# Fitting a minibinder to the helices of a bacterial S23 ribosomal protein

The site on this bacterial S23 ribosomal protein posed a problem of mixed chemistry. Its helices presented greasy side chains among many lysines, so a partner had to cover nonpolar surface while leaving charged groups in contact with water or with suitable polar atoms. The starting point was an acidic, helical minibinder of 93 residues.

Target sequence: MATGIENLKIYKMAEELEIRAYKNTLNFPREEKYTSANQIRRSSASVCNNIAESYHKSSIKEKIHILEIAKGEAEETRTNILRCGKKKFIDEKEADFISEKYIELLKAINGFIKFLKTKN

Starting binder sequence: DDELEKIKKLFKELLKAMEDGDLDEAKDVMKQIFKVLGRSDDDFNKFIKLSADDDDGPRSDKDILKSAIEDFADFIFYMFGDDDDEDAFYAAR

All structures and outcomes below came from computer prediction, with no assay behind them. A script chose the mutations, which were always in the binder, and each design was compared with the parent, meaning the best design up to that point.

## The flanks of the site and binder helix 4

The first design, L37E+Y90A, was predicted to weaken binding. In binder helix 2, L37 had rested against target F115, and glutamate kept that contact while bringing a charge to an aromatic ring. In helix 5, alanine gave up the packing and hydrogen bond that Y90 had made with target E104. The hydrogen bond from binder S51 to target K114 also disappeared. Either mutation could have been responsible, and neither was kept.

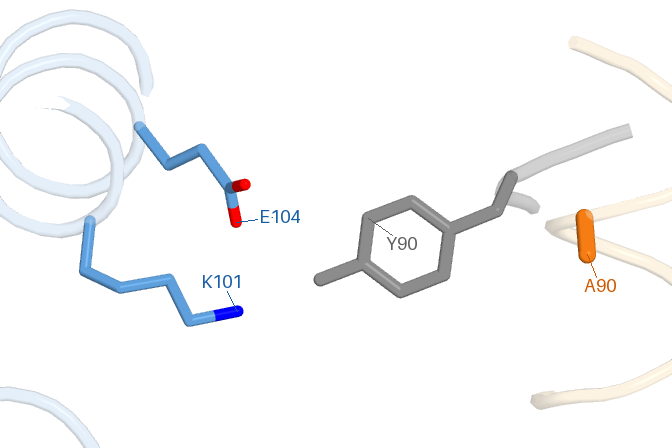
Y90A near target K101 and E104, with the old side chain in gray, the new one in orange and target residues in blue. Each close-up shows one of several predicted models, with close polar atoms joined by dashes; the text follows the consensus of the predictions, so the two can differ.

D74S outperformed the parent in silico. The aspartate in helix 4 had only grazed target K107 and A108, whereas serine settled against both. A small, uncharged side chain probably fitted this close approach better, even with a lysine nearby. The design became the parent.

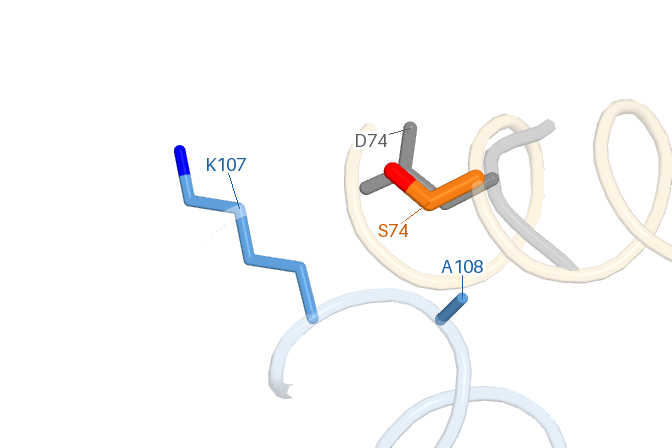
D74S beside target K107 and A108.

## The aromatic cluster around target F115

With F47Y+S74D+I76V+E86V, computed binding went down sharply. Tyrosine at position 47 in helix 3 kept the contacts with target K114, F115 and T118, and the restored aspartate still lay against target K107 and A108. Binder positions 76 and 86 had no persistent contact before or after. Undoing D74S probably contributed, but the contacts did not explain so large a fall, and the parent stayed.

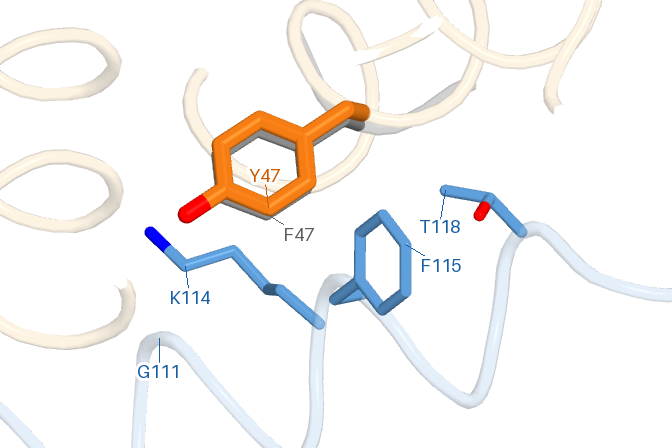
F47Y among target G111, K114, F115 and T118.

S74N+F75L underperformed in silico and was dropped. Both helix 4 positions kept their partners: target K107 and A108 for asparagine, and target G111, F112 and F115 for leucine. Binder E86 even gained a salt bridge to target K9. Asparagine may have been too bulky, or leucine may have covered the patch less fully than a flat ring, but the effects could not be separated.

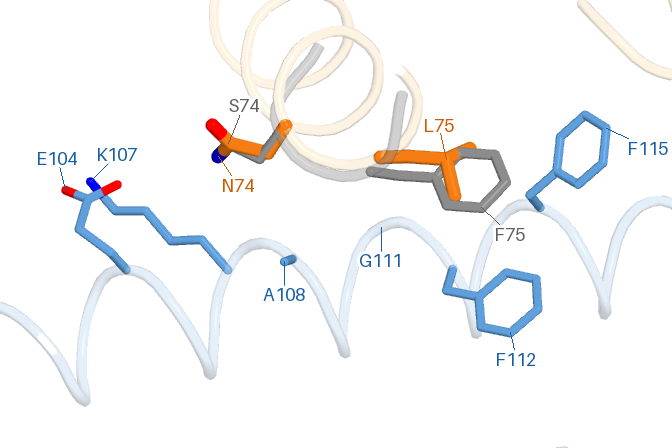
S74N+F75L with target E104, K107, A108, G111, F112 and F115.

On its own, F47Y was predicted to be neutral. Tyrosine preserved the ring's packing against target K114, F115 and T118 and also reached target G111. It was therefore unlikely to have caused the earlier large fall by itself. The parent kept phenylalanine.

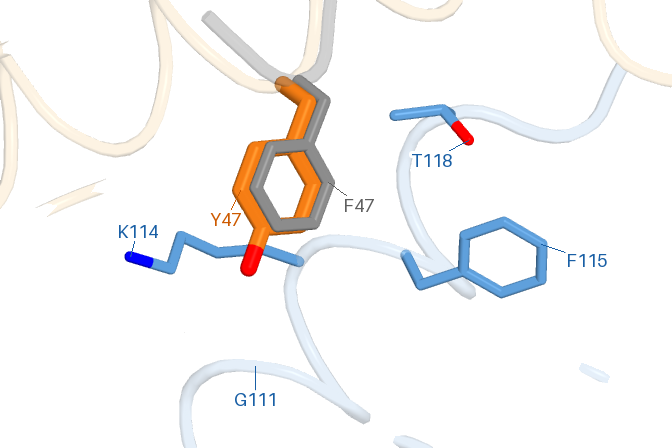
F47Y alongside target G111, K114, F115 and T118.

F47L+F75A was predicted to be strongly damaging and was discarded. Leucine no longer reached target F115, and alanine lost target G111. Binder F34 also came away from target F115, although binder M79 now touched it. The hydrogen bonds from binder S51 to target K114 and from the binder Y78 backbone to target I10 vanished. Shrinking both rings together probably hollowed out the nonpolar center of the interface.

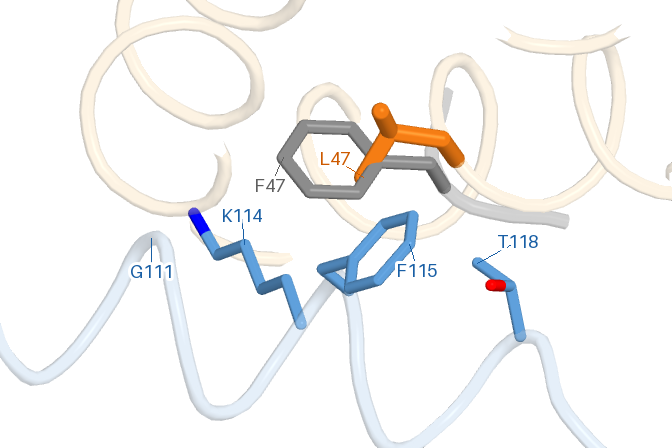
F47L facing target G111, K114, F115 and T118.

## The polar rim

F47Y+D71S+M79Q+Y90R was predicted to strengthen binding. Tyrosine again added target G111 to its neighbors. In helix 4, S71 replaced a salt bridge to target K114 with a hydrogen bond, and Q79 left target F112 to pack against target Y55 and hydrogen-bond to it. In helix 5, R90 formed a salt bridge with target E104, though it sat near the like charge of target K101. Binder Y78 gained packing on target E104 and lost a backbone hydrogen bond to target K9.

Because F47Y alone had been neutral, the gain probably involved the other mutations, but none was isolated. All four were carried forward.

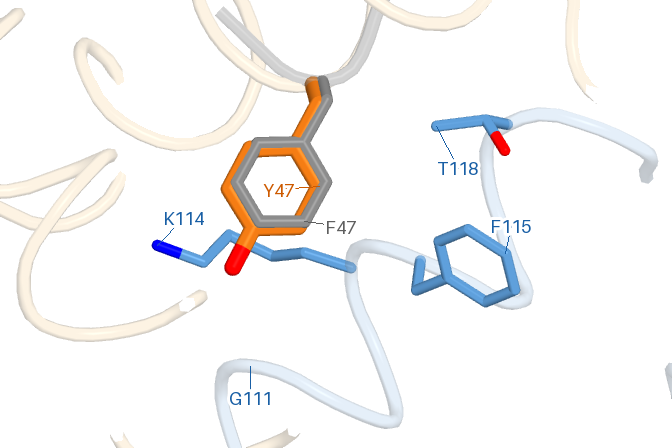
F47Y next to target G111, K114, F115 and T118.

Computed binding went up with D43Q+F89W. Both original residues had been at the very edge of contact. The longer glutamine in helix 3 packed against target T118 and hydrogen-bonded to its backbone, while tryptophan in helix 5, which has a ring NH that phenylalanine lacks, hydrogen-bonded to target E104.

Binder S74 also gained a hydrogen bond to the backbone of target A108, and binder E86 paired with target K9. Binder R90 lost its salt bridge, but both it and binder R93 moved clear of target lysines. The new hydrogen bonds offered a plausible explanation, and the pair entered the parent together.

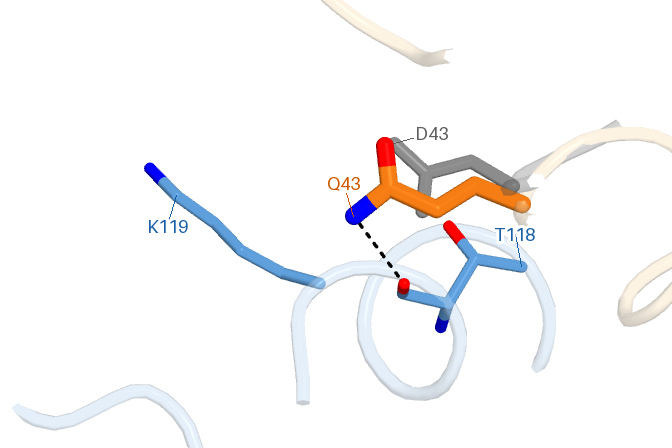
D43Q near target T118 and K119.

## The surfaces around target K9 and K114

Y78A was predicted to be deleterious. This helix 4 tyrosine had spanned target K9, I10, M13, E104 and A108, with a hydrogen bond to the glutamate. Alanine retained only the packing and backbone hydrogen bond with target I10. Binder S74 lost its hydrogen bond to target A108, and binder D83 its salt bridge to target K9. The ring apparently tied two target helices to the binder, and it was retained.

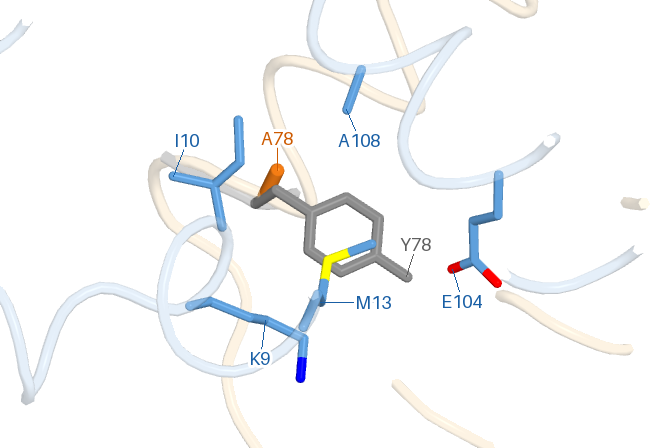
Y78A with target K9, I10, M13, E104 and A108.

L50M+S51R+D83Y+E86A underperformed by a wide margin in silico. In helix 3, methionine kept the packing on target K114 and K117 and added a backbone hydrogen bond to the former, but R51 lost serine's hydrogen bond to that lysine. In helix 5, Y83 and A86 gave up their salt bridges to target K9, although binder G81 gained a backbone hydrogen bond there. Removing acids and adding a base plausibly suited this lysine-rich surface poorly. No single mutation could be blamed, and none was kept.

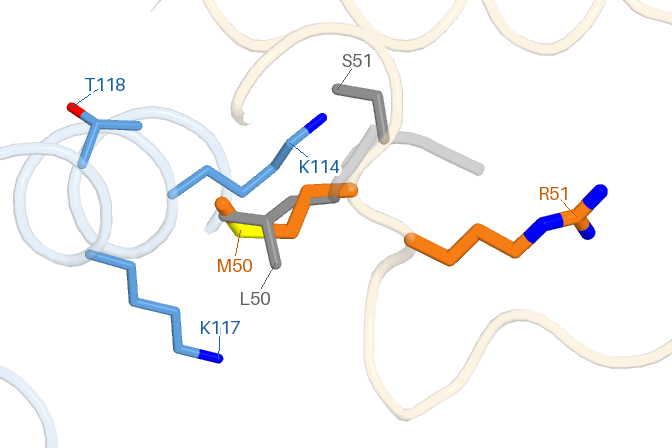
L50M+S51R beside target K114, K117 and T118.

L50I+Y78A was predicted to weaken binding greatly and was also set aside. Alanine again touched only target I10, while isoleucine stayed against target K114 and K117. Binder Y47 lost target G111, and the hydrogen bonds from binder D54 to target N110 and binder S71 to target K114 disappeared. The fall exceeded that for Y78A alone, suggesting an added cost from isoleucine.

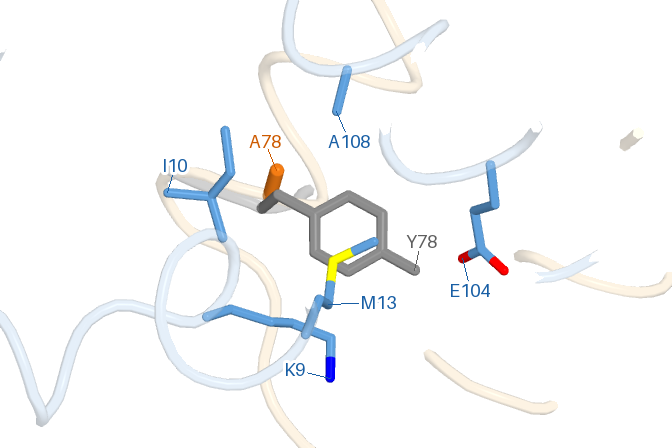
Y78A opposite target K9, I10, M13, E104 and A108.

## Binder helix 1 and the packing of helices 3 and 4

K6E left computed binding about the same. Neither residue at this helix 1 position made lasting contact with the target, so the charge reversal was probably too remote to matter. The parent was unchanged.

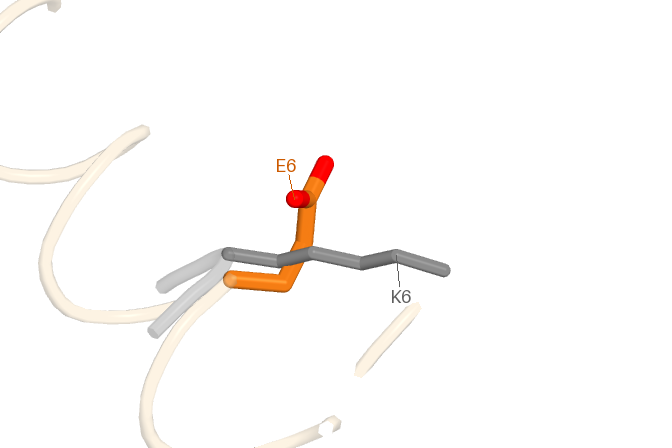
K6E, with no target residue close enough to be drawn.

F75W+G81L was predicted to be highly deleterious. Tryptophan kept target G111, F112 and F115 and extended to target A108, while loop position 81 only brushed target K9 in either form. Binder R90 regained its salt bridge to target E104, near target K101, and binder D54 lost its bond to target N110. These changes did not readily explain the size of the loss. The larger ring may have crowded the interface, or the loop may have needed glycine's flexibility. Both mutations were discarded.

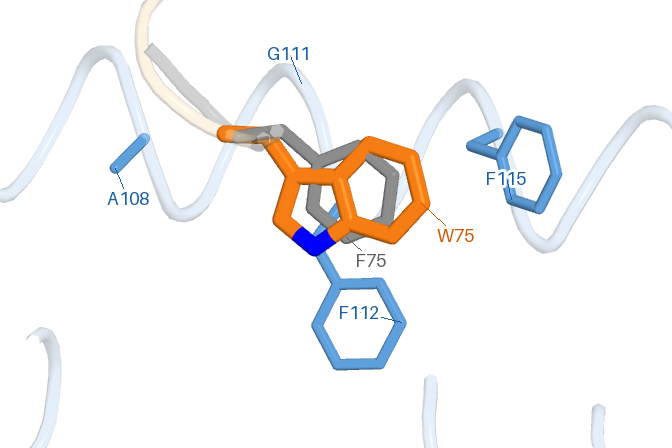
F75W against target A108, G111, F112 and F115.

L50I alone was predicted to be damaging. Isoleucine still lay along target K114 and K117, but binder Y47, D54 and S71 lost the same contacts as in L50I+Y78A. Branching next to the backbone may have disturbed how helix 3 sat on the target. Leucine stayed.

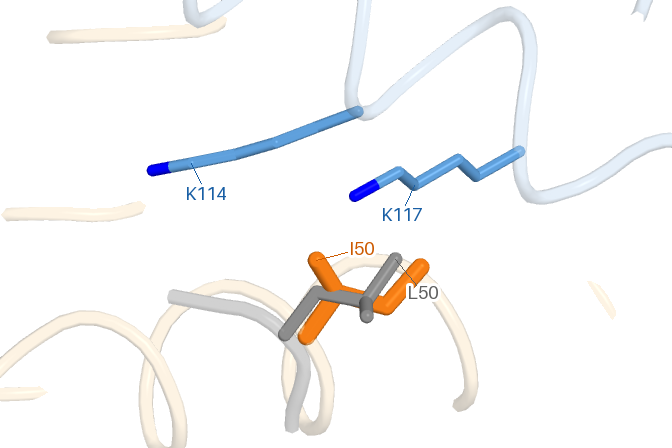
L50I beside target K114 and K117.

E70N+Q79M was predicted to be tolerated, with no clear gain. In helix 4, position 70 lost a marginal contact with target K107. Methionine traded glutamine's interactions with target Y55 for packing on target L8, I10 and F112, and binder Y78 recovered its backbone bond to target K9. The polar and nonpolar arrangements seemed comparable, and the parent stood.

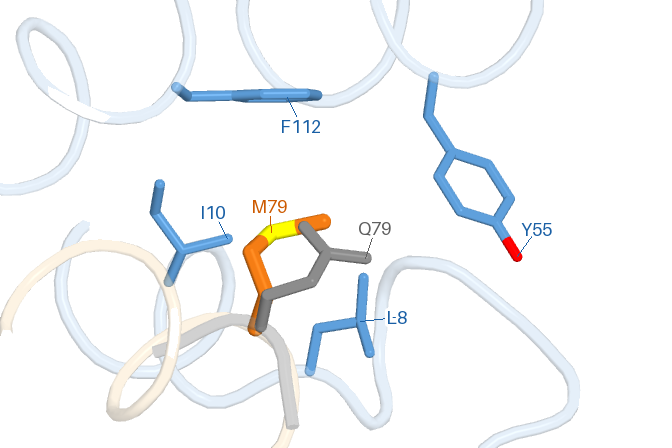
Q79M among target L8, I10, Y55 and F112.

Computed binding went down with E19Q+S74D, which was not adopted. Position 19 in helix 1 stayed out of contact. Aspartate at position 74 still touched target A108 but lost serine's hydrogen bond to its backbone and the packing on target K107. Binder D54 and E86 also lost polar contacts, while binder R90 and R93 moved near target lysines. Given the earlier benefit of D74S, its reversal was the likelier cause.

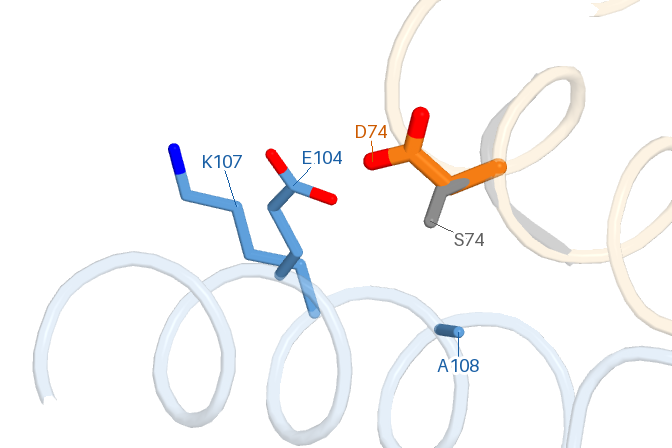
S74D near target E104, K107 and A108.

## What this target wants from a binder

The best design carried D43Q+F47Y+D71S+D74S+M79Q+F89W+Y90R. It far outperformed the starting binder in silico, and its interface was predicted with confidence.

Best binder sequence: DDELEKIKKLFKELLKAMEDGDLDEAKDVMKQIFKVLGRSDDQFNKYIKLSADDDDGPRSDKDILKSAIESFASFIFYQFGDDDDEDAWRAAR

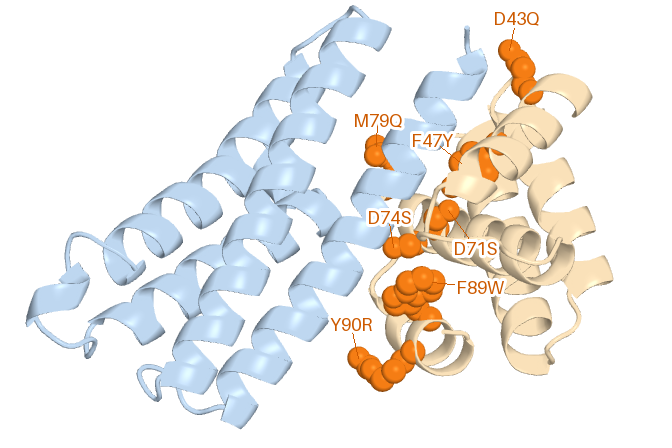
The whole final complex, with the target in pale blue, the binder in pale orange and side chains that differ from the start as orange spheres.

The predictions favored an aromatic center over target G111, F112 and F115, with phenylalanine at binder position 75 and phenylalanine or tyrosine at 47, surrounded by binder F34, L37 and F72. Single mutations gave the firmest lessons: tyrosine at 78 to span target I10, M13 and E104, leucine over isoleucine at 50, and serine over aspartate at 74, against target A108.

At the rim, with evidence only from combined mutations, the predictions favored hydrogen-bonding side chains at binder positions 43 and 89, facing target T118 and E104. They also favored keeping acids at binder 83 and 86 near target K9, and serine at binder 51 near target K114. Binder position 79 appeared to accept glutamine or methionine.

The changes to avoid, by these predictions, were stripping the ring from binder position 78, shrinking both central rings, and placing isoleucine at 50 or aspartate at 74. Enlarging binder F75 and G81 together also fared poorly, as did removing the acids facing target K9 while adding arginine beside target K114.